Mutating an antibody against an Hpt domain

The surface this antibody covered was almost all helix, with acidic side chains flanking a strip of hydrophobic and aromatic ones. The target was an Hpt domain protein from Rhodobacterales, and the binder was an Fv, its heavy and light chains each numbered sequentially from the first residue. The structures and binding effects described here were all predicted by computer, not measured.

Target sequence: MIDWARVRELQDEIGADDFGEIVEVFMEEVEAAIGALPDADKGSELEELMHLIKGCAWNLGFRELGKLCAAGEAAAEAGNGGSVDIDAVMQAFEAAQKVFTEGLQEQRVA

Starting antibody: VH: EVQLVESGGGLVKPGGSLKLSCTASGFTDNDPRESWVRQTPEKRLEWVAFIRGTGGNKYYPDTVKGRFTISRDNAENTLYLQMSSLKSEDTAIYYCAREDIVFMRYWGLGTTLTVSS VL: DIQMTQSPSSLSASLGGRVTITCKASQDIFINLAWYQHKPGKGPRLLIHYIKILVPGIPSRFSGSGSGRDYSFSISNLEPEDVATYYCLQERFYLSFGAGTKLELK

Here is the predicted structure of the unmutated complex.
């Protein structure tokens, strides 16, 4: 579900003082992009939104969300954007966000 | 190990044509976003062409639109830049660049185009 | 087209010192800002992406900050290998580079 090795790399790349801030920025970008999905055209707008979410997802270690958005990007590029399951993308984000937040709390307590 | 290698640069007279190549090796992704970027003698970096992995979507700035064409042979992992109607302002070192997920992370060493009478 | 106004055009600084380079975008580019190092005879090298995330293997003496339209890049504890030209790049709306900053050591 979450690539915790990637999360630890991200912590090292940013430093402890900035980690929480950059995570919040990534979450806000993904939330905004997901909110734009229902109104996006199924071509270039969808492709760019999938690309944006994919980048944020890979950096946060959201492996399933990243895979779904990589597939959605490819589908939109190929003219098959109508096949992209936006609800599945939204559900994958919500599930990953929950697991990620709970996992970070366990790291701080431990 | 990943690698990008440009070739095809040279000396061309104004109005001439030249085709650059960029061969990629060691990459495993299917739909890379790739670009041609040039460095002018004034040390400015300028984007000149952008292609999405399948080759269907191609983009150019106005400075080269209509004169430059980006293309990709996916079977050969080779990116091309066909340049025509060359001007002295096109003199530059030309780099190919390849995205890692979002940003252009991988770059070649460049190939030099000189447009001079 | 998004204009990236980079300053200064050149810097001269001492070993062990600190320098800061700025880029200003003509419109909001959100998180899509990267910093590159370029040395003659080599391809550009990605140092920082998403404003402040270091690429693996890049020393922590490189740092980035900013939001919206205004971005900064700093090098602390300068070393001889830092002599190069540095560029910002936005990738929110196609690609736009700053004009570059040439760094020299005194």
């Amino acid at each position: 579900m979450i690539d915790w090795a990637r999360v630890r790399e991200l912590q090292d790349e940013i430093g402890a003082d900035d980690f929480g801030e950059i995570v919040e920025v990534f979450m806000e970008e993904v939330e905004a992009a997901i909110g734009a999905l229902p109104d996006a055209d199924k071509g270039s707008e969808l492709e760019e939104l999938m690309h944006l979410i994919k980048g944020c997802a890979w950096n946060l270690g959201f492996r399933e969300l990243g895979k779904l958005c990589a597939a959605g990007e490819a589908a939109a590029e190929a003219g098959n954007g109508g096949s992209v399951d936006i609800d599945a993308v939204m559900q994958a984000f919500e599930a990953a966000q929950k697991v990620f937040t709970e996992g970070l709390q366990e790291q701080r307590v431990a | 190990e990943v690698q990008l290698v440009e070739s095809g640069g040279g000396l061309v007279k104004p109005g001439g044509s030249l085709k650059l190549s960029c061969t990629a090796s060691g990459f495993t992704d299917n739909d890379p976003r790739e670009s041609w970027v040039r460095q002018t003698p004034e040390k400015r970096l300028e984007w000149v062409a952008f292609i999405r992995g399948t080759g269907g979507n191609k983009y150019y700035p106005d400075t080269v639109k209509g004169r430059f064409t980006i293309s990709r042979d996916n079977a050969e992992n080779t990116l091309y830049l066909q340049m025509s109607s060359l001007k002295s302002e096109d003199t530059a070192i030309y780099y190919c660049a390849r995205e890692d997920i979002v940003f252009m992370r991988y770059w070649g060493l460049g190939t030099t185009l000189t447009v001079s009478s | 087209d998004i204009q990236m106004t980079q300053s200064p055009s050149s810097l001269s600084a001492s070993l062990g010192g600190r320098v800061t380079i700025t880029c200003k975008a003509s419109q909001d580019i959100f998180i899509n800002l990267a910093w590159y190092q370029h040395k003659p005879g080599k391809g550009p090298r990605l140092l920082i992406h998403y404003i402040k995330i270091l690429v693996p293997g890049i020393p922590s003496r490189f740092s980035g900050s900013g939001s919206g339209r205004d971005y900064s890049f700093s090098i602390s504890n300068l070393e001889p290998e830092d002599v190069a030209t540095y560029y910002c790049l936005q990738e929110r709306f196609y690609l736009s580079f700053g004009a570059g900053t040439k760094l020299e050591l005194k």

At the start, heavy R33 and R52 formed salt bridges with target E47 and E48, and heavy R33 also reached target E73 and H51. Light I31, Y50 and I53 gathered around target F26, while light K52 and R92 paired with target E21 and E29, respectively. Each candidate was built on the current lead, initially this antibody.

1. With heavy E99Y + light I53V, the binder likely ranked far below the current lead. Heavy E99 had hydrogen-bonded to target H51, and light I53 had nestled among target L10, I14, I22 and F26. The candidate could not be placed reliably. Losing the carboxylate or underfilling the hydrophobic patch could each have been responsible.

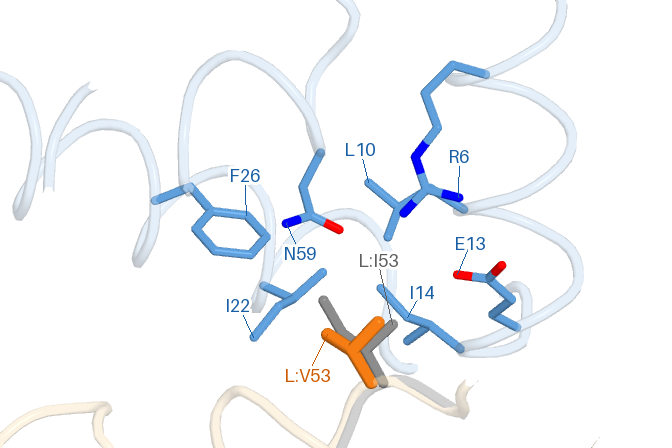
Light I53V laid onto the earlier pose near target L10, I14, I22 and F26, with the old side chain gray, the new one orange and target residues blue. Only one of the repeated predictions is pictured each time, with dashes for its possible hydrogen bonds; a bond that most other predictions lack is treated as absent in the text.

2. Relative to the current lead, light L54R made a better predicted binder. The leucine had only grazed target E13, whereas arginine hydrogen-bonded to the backbone of target D12 and E13 and added a backbone-to-backbone bond with E13. Exposed carbonyls at this acidic helix end probably suited a long, positive donor. This became the current lead.

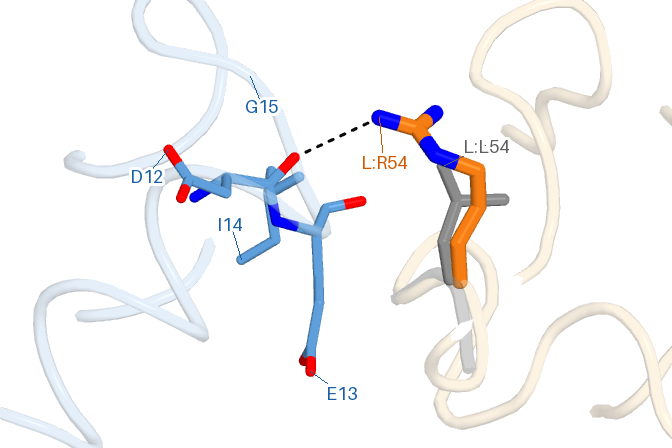
Light L54R beside target D12, E13, I14 and G15.

3. When the binder took on heavy R33Y + R52S, the result was a large predicted loss of binding. Both arginines had formed salt bridges with target E47 and E48, and neither replacement carried a charge. No dependable binding mode emerged, and this candidate could not separate the two effects.

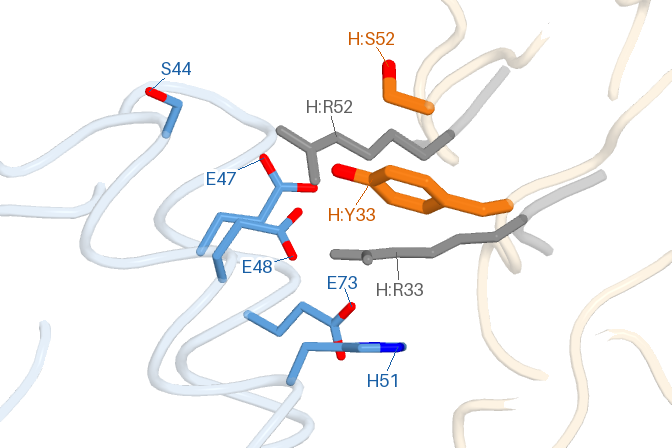
Heavy R33Y + R52S overlaid on the earlier pose, with target E47, E48, H51 and E73.

4. The heavy G56N + V102Y variant's predicted affinity increased. Heavy V102 had scarcely reached target H51 and G55, but tyrosine lay against target H51 and L52. Heavy position 56 made no lasting contact either way. The ring's extra coverage was a plausible cause, though it was not tested alone. Both mutations were carried forward.

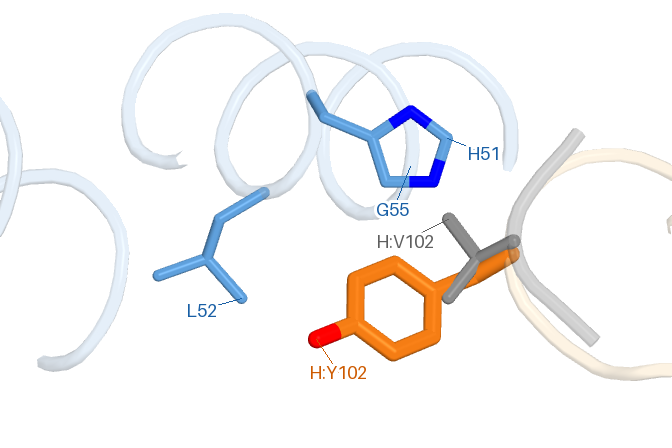
Heavy V102Y with target H51, L52 and G55.

5. With light I31P + R54E, the binder was expected to rank far below the current lead. Light I31 had rested on target V25, F26 and E29, and light R54 had held the backbone of target D12 and E13. The new complex was too uncertain to interpret. Proline may have distorted its loop, while glutamate brought negative charge to an already acidic spot.

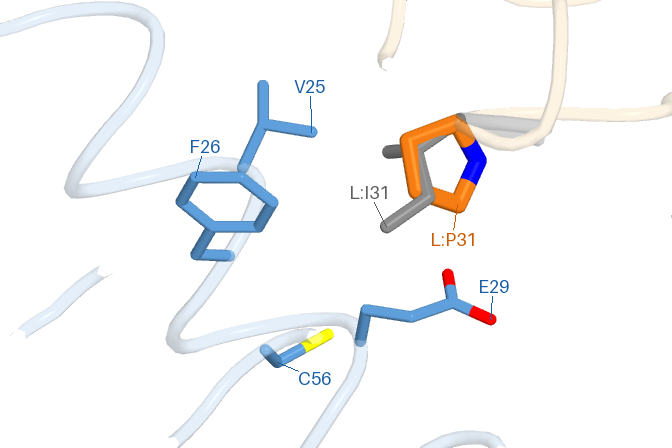
Light I31P superimposed on the earlier pose, with target V25, F26 and E29.

6. Compared with the current lead, heavy R33Y made a much poorer predicted binder, with no trustworthy placement on the target. This mutation alone was therefore enough for a loss like that of candidate 3. Tyrosine presumably could not replace the arginine's charge pairing with target E47, E48 and E73.

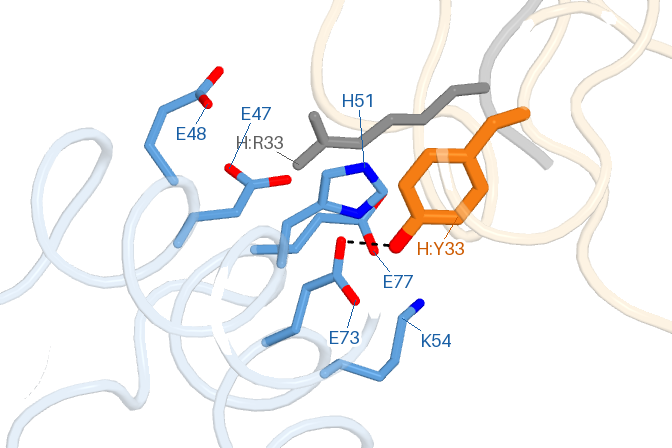
Heavy R33Y with target E47, E48, H51 and E73.

7. Taking on light R92N brought a large loss of modelled binding. The arginine had formed a salt bridge with target E29 and leaned on target L52, while asparagine merely brushed target E48. The backbone-to-backbone bond between light R54 and target E13 also vanished. Both length and charge seemed to matter here.

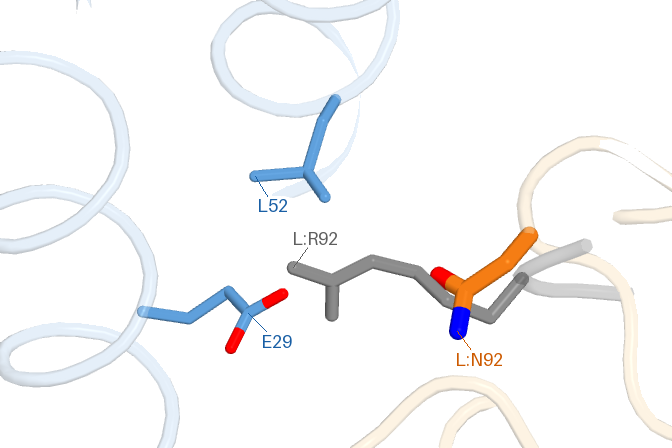
Light R92N with target E29 and L52.

8. The computed affinity of the heavy Y102F + light Y50L variant fell sharply. Heavy Y102 had covered target H51 and L52, and light Y50 had covered target F26 and N59. One site lost a hydroxyl and the other its whole phenol ring, but with no credible structure, the cost could not be assigned to either.

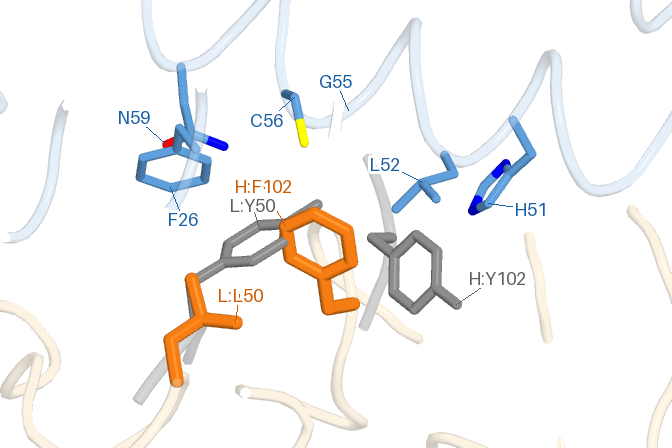
Heavy Y102F + light Y50L with target F26, H51, L52 and N59.

9. With heavy R33P + G53E, the binder likely ranked far behind the current lead, and its position was unresolved. Proline removed heavy R33's salt bridges to target E47, E48 and E73, while glutamate replaced a glycine that had skimmed target E77. Both changes probably worsened the charge match.

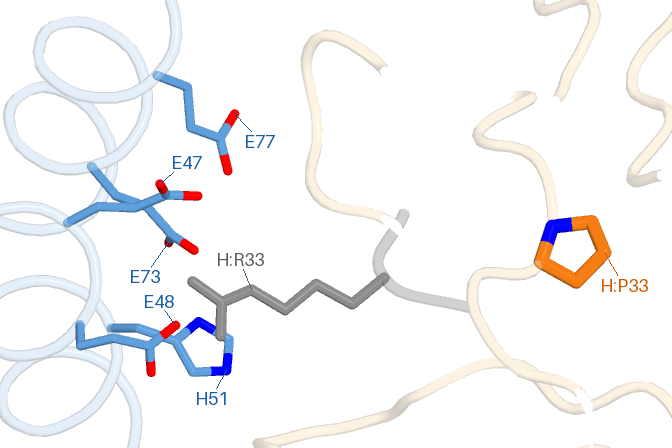
Heavy R33P laid onto the earlier pose, with target E47, E48 and E73.

10. Relative to the current lead, heavy Y102W made a far weaker predicted binder. Tyrosine had fitted against target H51 and L52, but tryptophan yielded no convincing arrangement. The bulkier ring may not have fitted, or the hydroxyl may have been missed.

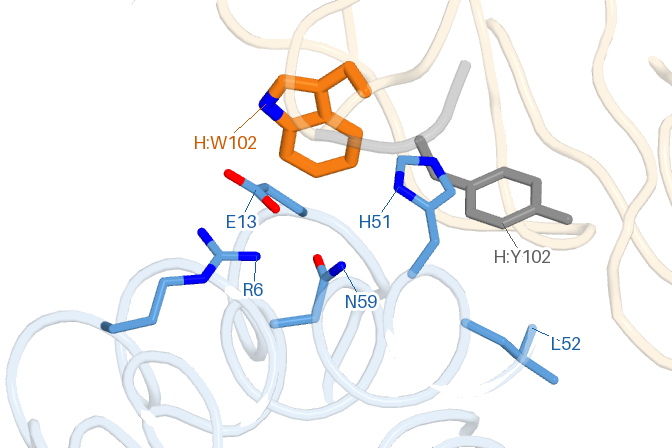
Heavy Y102W overlaid on the earlier pose, with target H51 and L52.

11. Adopting heavy R52Y led to a steep drop in predicted binding. The arginine's salt bridges with target E47 and E48 gave way to a hydrogen bond with E48 and contact with E47 and E77. Heavy R33 also lost its salt bridge to target E73, suggesting that the large ring disturbed its neighbour.

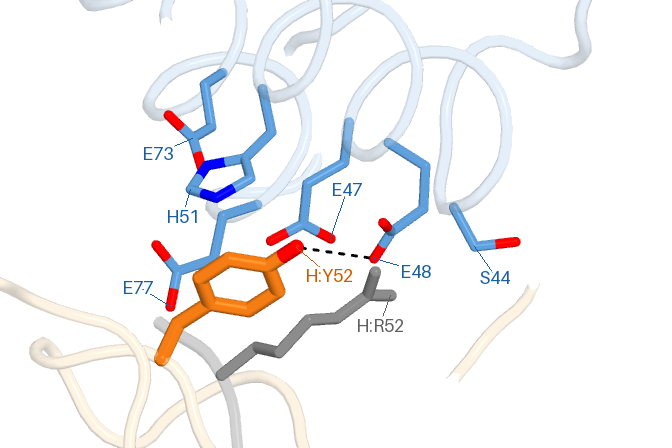
Heavy R52Y among target E47, E48, E73 and E77.

12. The heavy Y102R + light F30W variant's expected affinity decreased greatly. Heavy Y102 had sat against target H51 and L52, whereas light F30 had hardly met target E29. No reliable complex was found. A flexible, charged chain may have been a poor substitute for the ring, but the tryptophan could also have contributed.

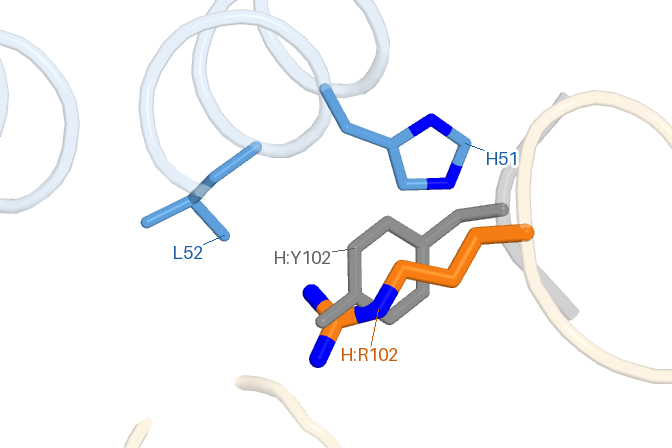
Heavy Y102R superimposed on the earlier pose, with target H51 and L52.

13. With heavy R52H + G53P, the binder likely ranked above the current lead. Histidine gave up the arginine's salt bridges to target E47 and E48, but hydrogen-bonded to E47 and touched E77. Proline pressed against target E77, which glycine had only skimmed. A compact polar residue and a stiffer loop may together have fitted better. This became the current lead.

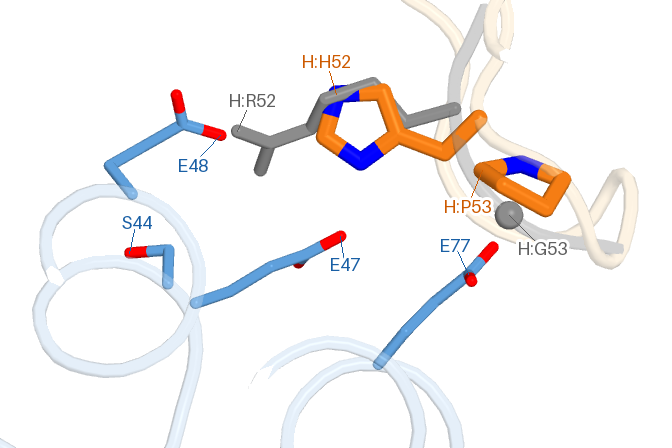
Heavy R52H + G53P with target E47, E48 and E77.

14. Against the current lead, heavy G55A + light K52R made a much worse predicted binder. Light R52 kept the lysine's salt bridges to target D18 and E21 but lost its contact with I22. Heavy position 55 went from grazing target E77 to grazing target W58 and A70. The whole antibody sat differently, so these modest swaps may have upset the overall fit.

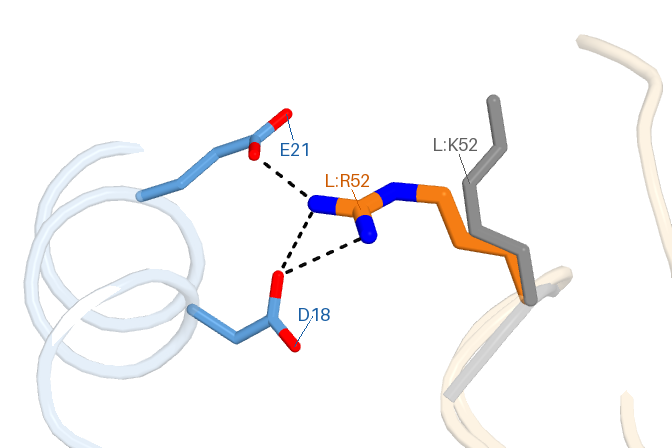
Light K52R with target D18 and E21, the old binder laid onto the new pose.

15. When the binder took on heavy H52S + I101N, predicted binding improved. Serine traded the histidine's hydrogen bond with target E47 for one with E77. Asparagine exchanged the isoleucine's contact with target G55 and W58 for a hydrogen bond to N59. Heavy R33 and N56 also gained bonds to target H51 and the E77 backbone, respectively. The richer polar network probably helped, and the pair was carried forward.

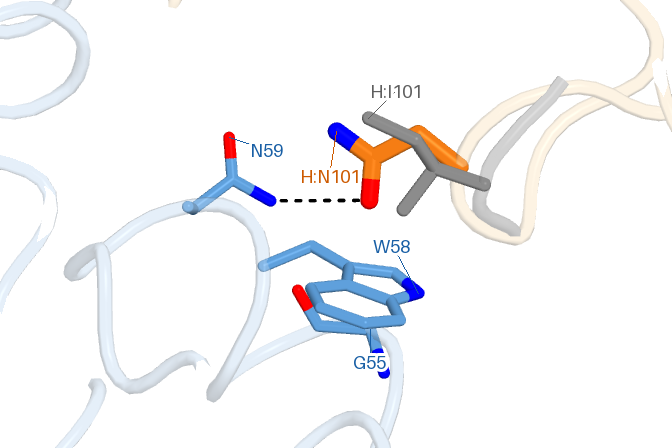
Heavy I101N with target G55, W58 and N59.

16. The heavy S52I variant's predicted affinity dropped heavily. Isoleucine still touched target E77 but could not reproduce the serine's hydrogen bond. Backbone-mediated bonds from heavy T54 and N56 to target E77 also disappeared, suggesting that a branched, hydrophobic residue pushed the loop out of position.

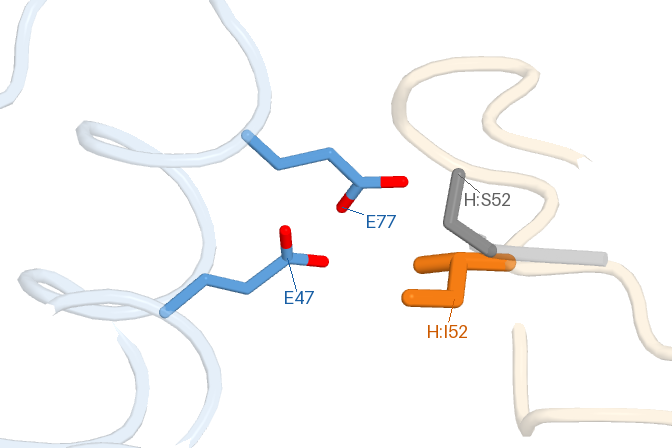
Heavy S52I with target E47 and E77.

17. With light K52A, the binder likely ranked alongside the current lead, which was retained. Alanine kept contact with target I22 but lost the lysine's contact with I14 and its salt bridges to D18 and E21. Those bridges may have added little, as often happens when charges are exposed to water.

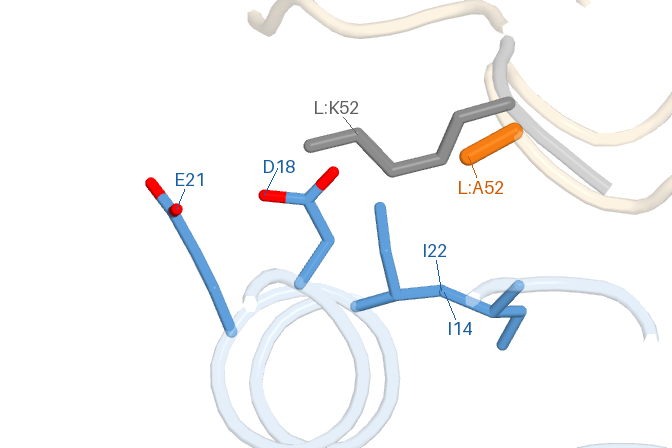
Light K52A with target I14, D18, E21 and I22.

18. Relative to the current lead, light K52A + Y94G made a roughly equivalent predicted binder. Alanine again touched only target I22, and light position 94 had no steady contact before or after. Heavy R33 lost its hydrogen bond to target H51 at no evident cost. Neither mutation was kept.

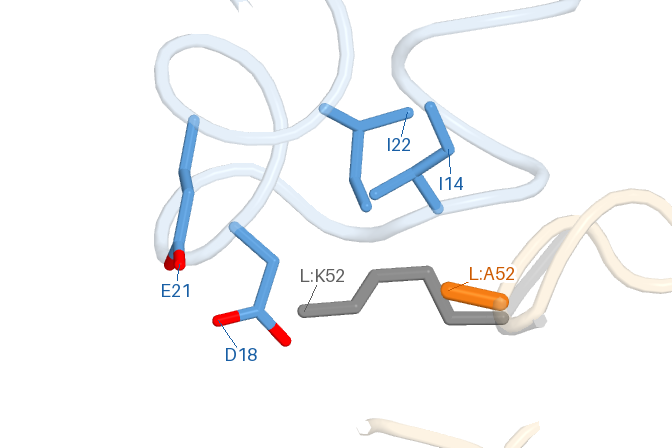
Light K52A beside target I14, D18, E21 and I22.

The best design overall was candidate 15, carrying heavy R52S + G53P + G56N + I101N + V102Y and light L54R. Its predicted binding was far better than the starting antibody's, and its interface was modelled with confidence.

Final antibody: VH: EVQLVESGGGLVKPGGSLKLSCTASGFTDNDPRESWVRQTPEKRLEWVAFISPTGNNKYYPDTVKGRFTISRDNAENTLYLQMSSLKSEDTAIYYCAREDNYFMRYWGLGTTLTVSS VL: DIQMTQSPSSLSASLGGRVTITCKASQDIFINLAWYQHKPGKGPRLLIHYIKIRVPGIPSRFSGSGSGRDYSFSISNLEPEDVATYYCLQERFYLSFGAGTKLELK

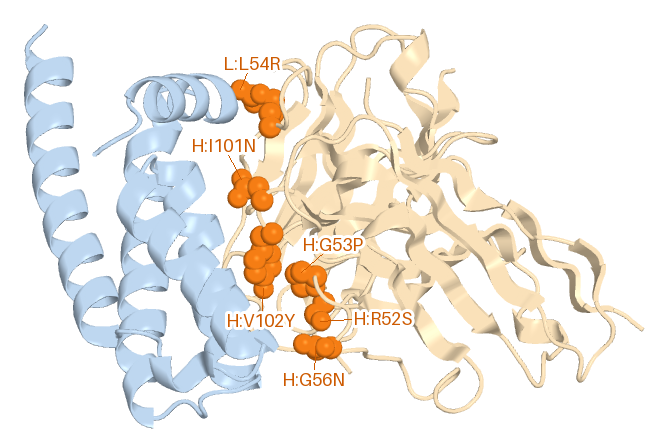
The whole final complex, with the target pale blue, the binder pale orange and side chains that differ from the start as orange spheres.

The predictions favored arginine at heavy 33 facing target E47, E48 and E73, at light 92 facing target E29, and at light 54 against the backbone of target D12 and E13. Charge was not needed everywhere, since light K52 was dispensable. Near target E77, they favored a small polar residue at heavy 52 beside proline at heavy 53. Tyrosine at heavy 102 suited target H51 and L52, and asparagine at heavy 101 suited target N59, though these heavy-chain gains all came in pairs. Light I31, Y50 and I53 covered the hydrophobic patch around target F26, and heavy E99 bonded to target H51, but none was tested alone.

The clearest changes to avoid, by these predictions, were tyrosine at heavy 33, asparagine at light 92, tyrosine or isoleucine at heavy 52, and tryptophan at heavy 102. Adding acidic residues opposite the target's own also looked unpromising, though it was only tried alongside other mutations.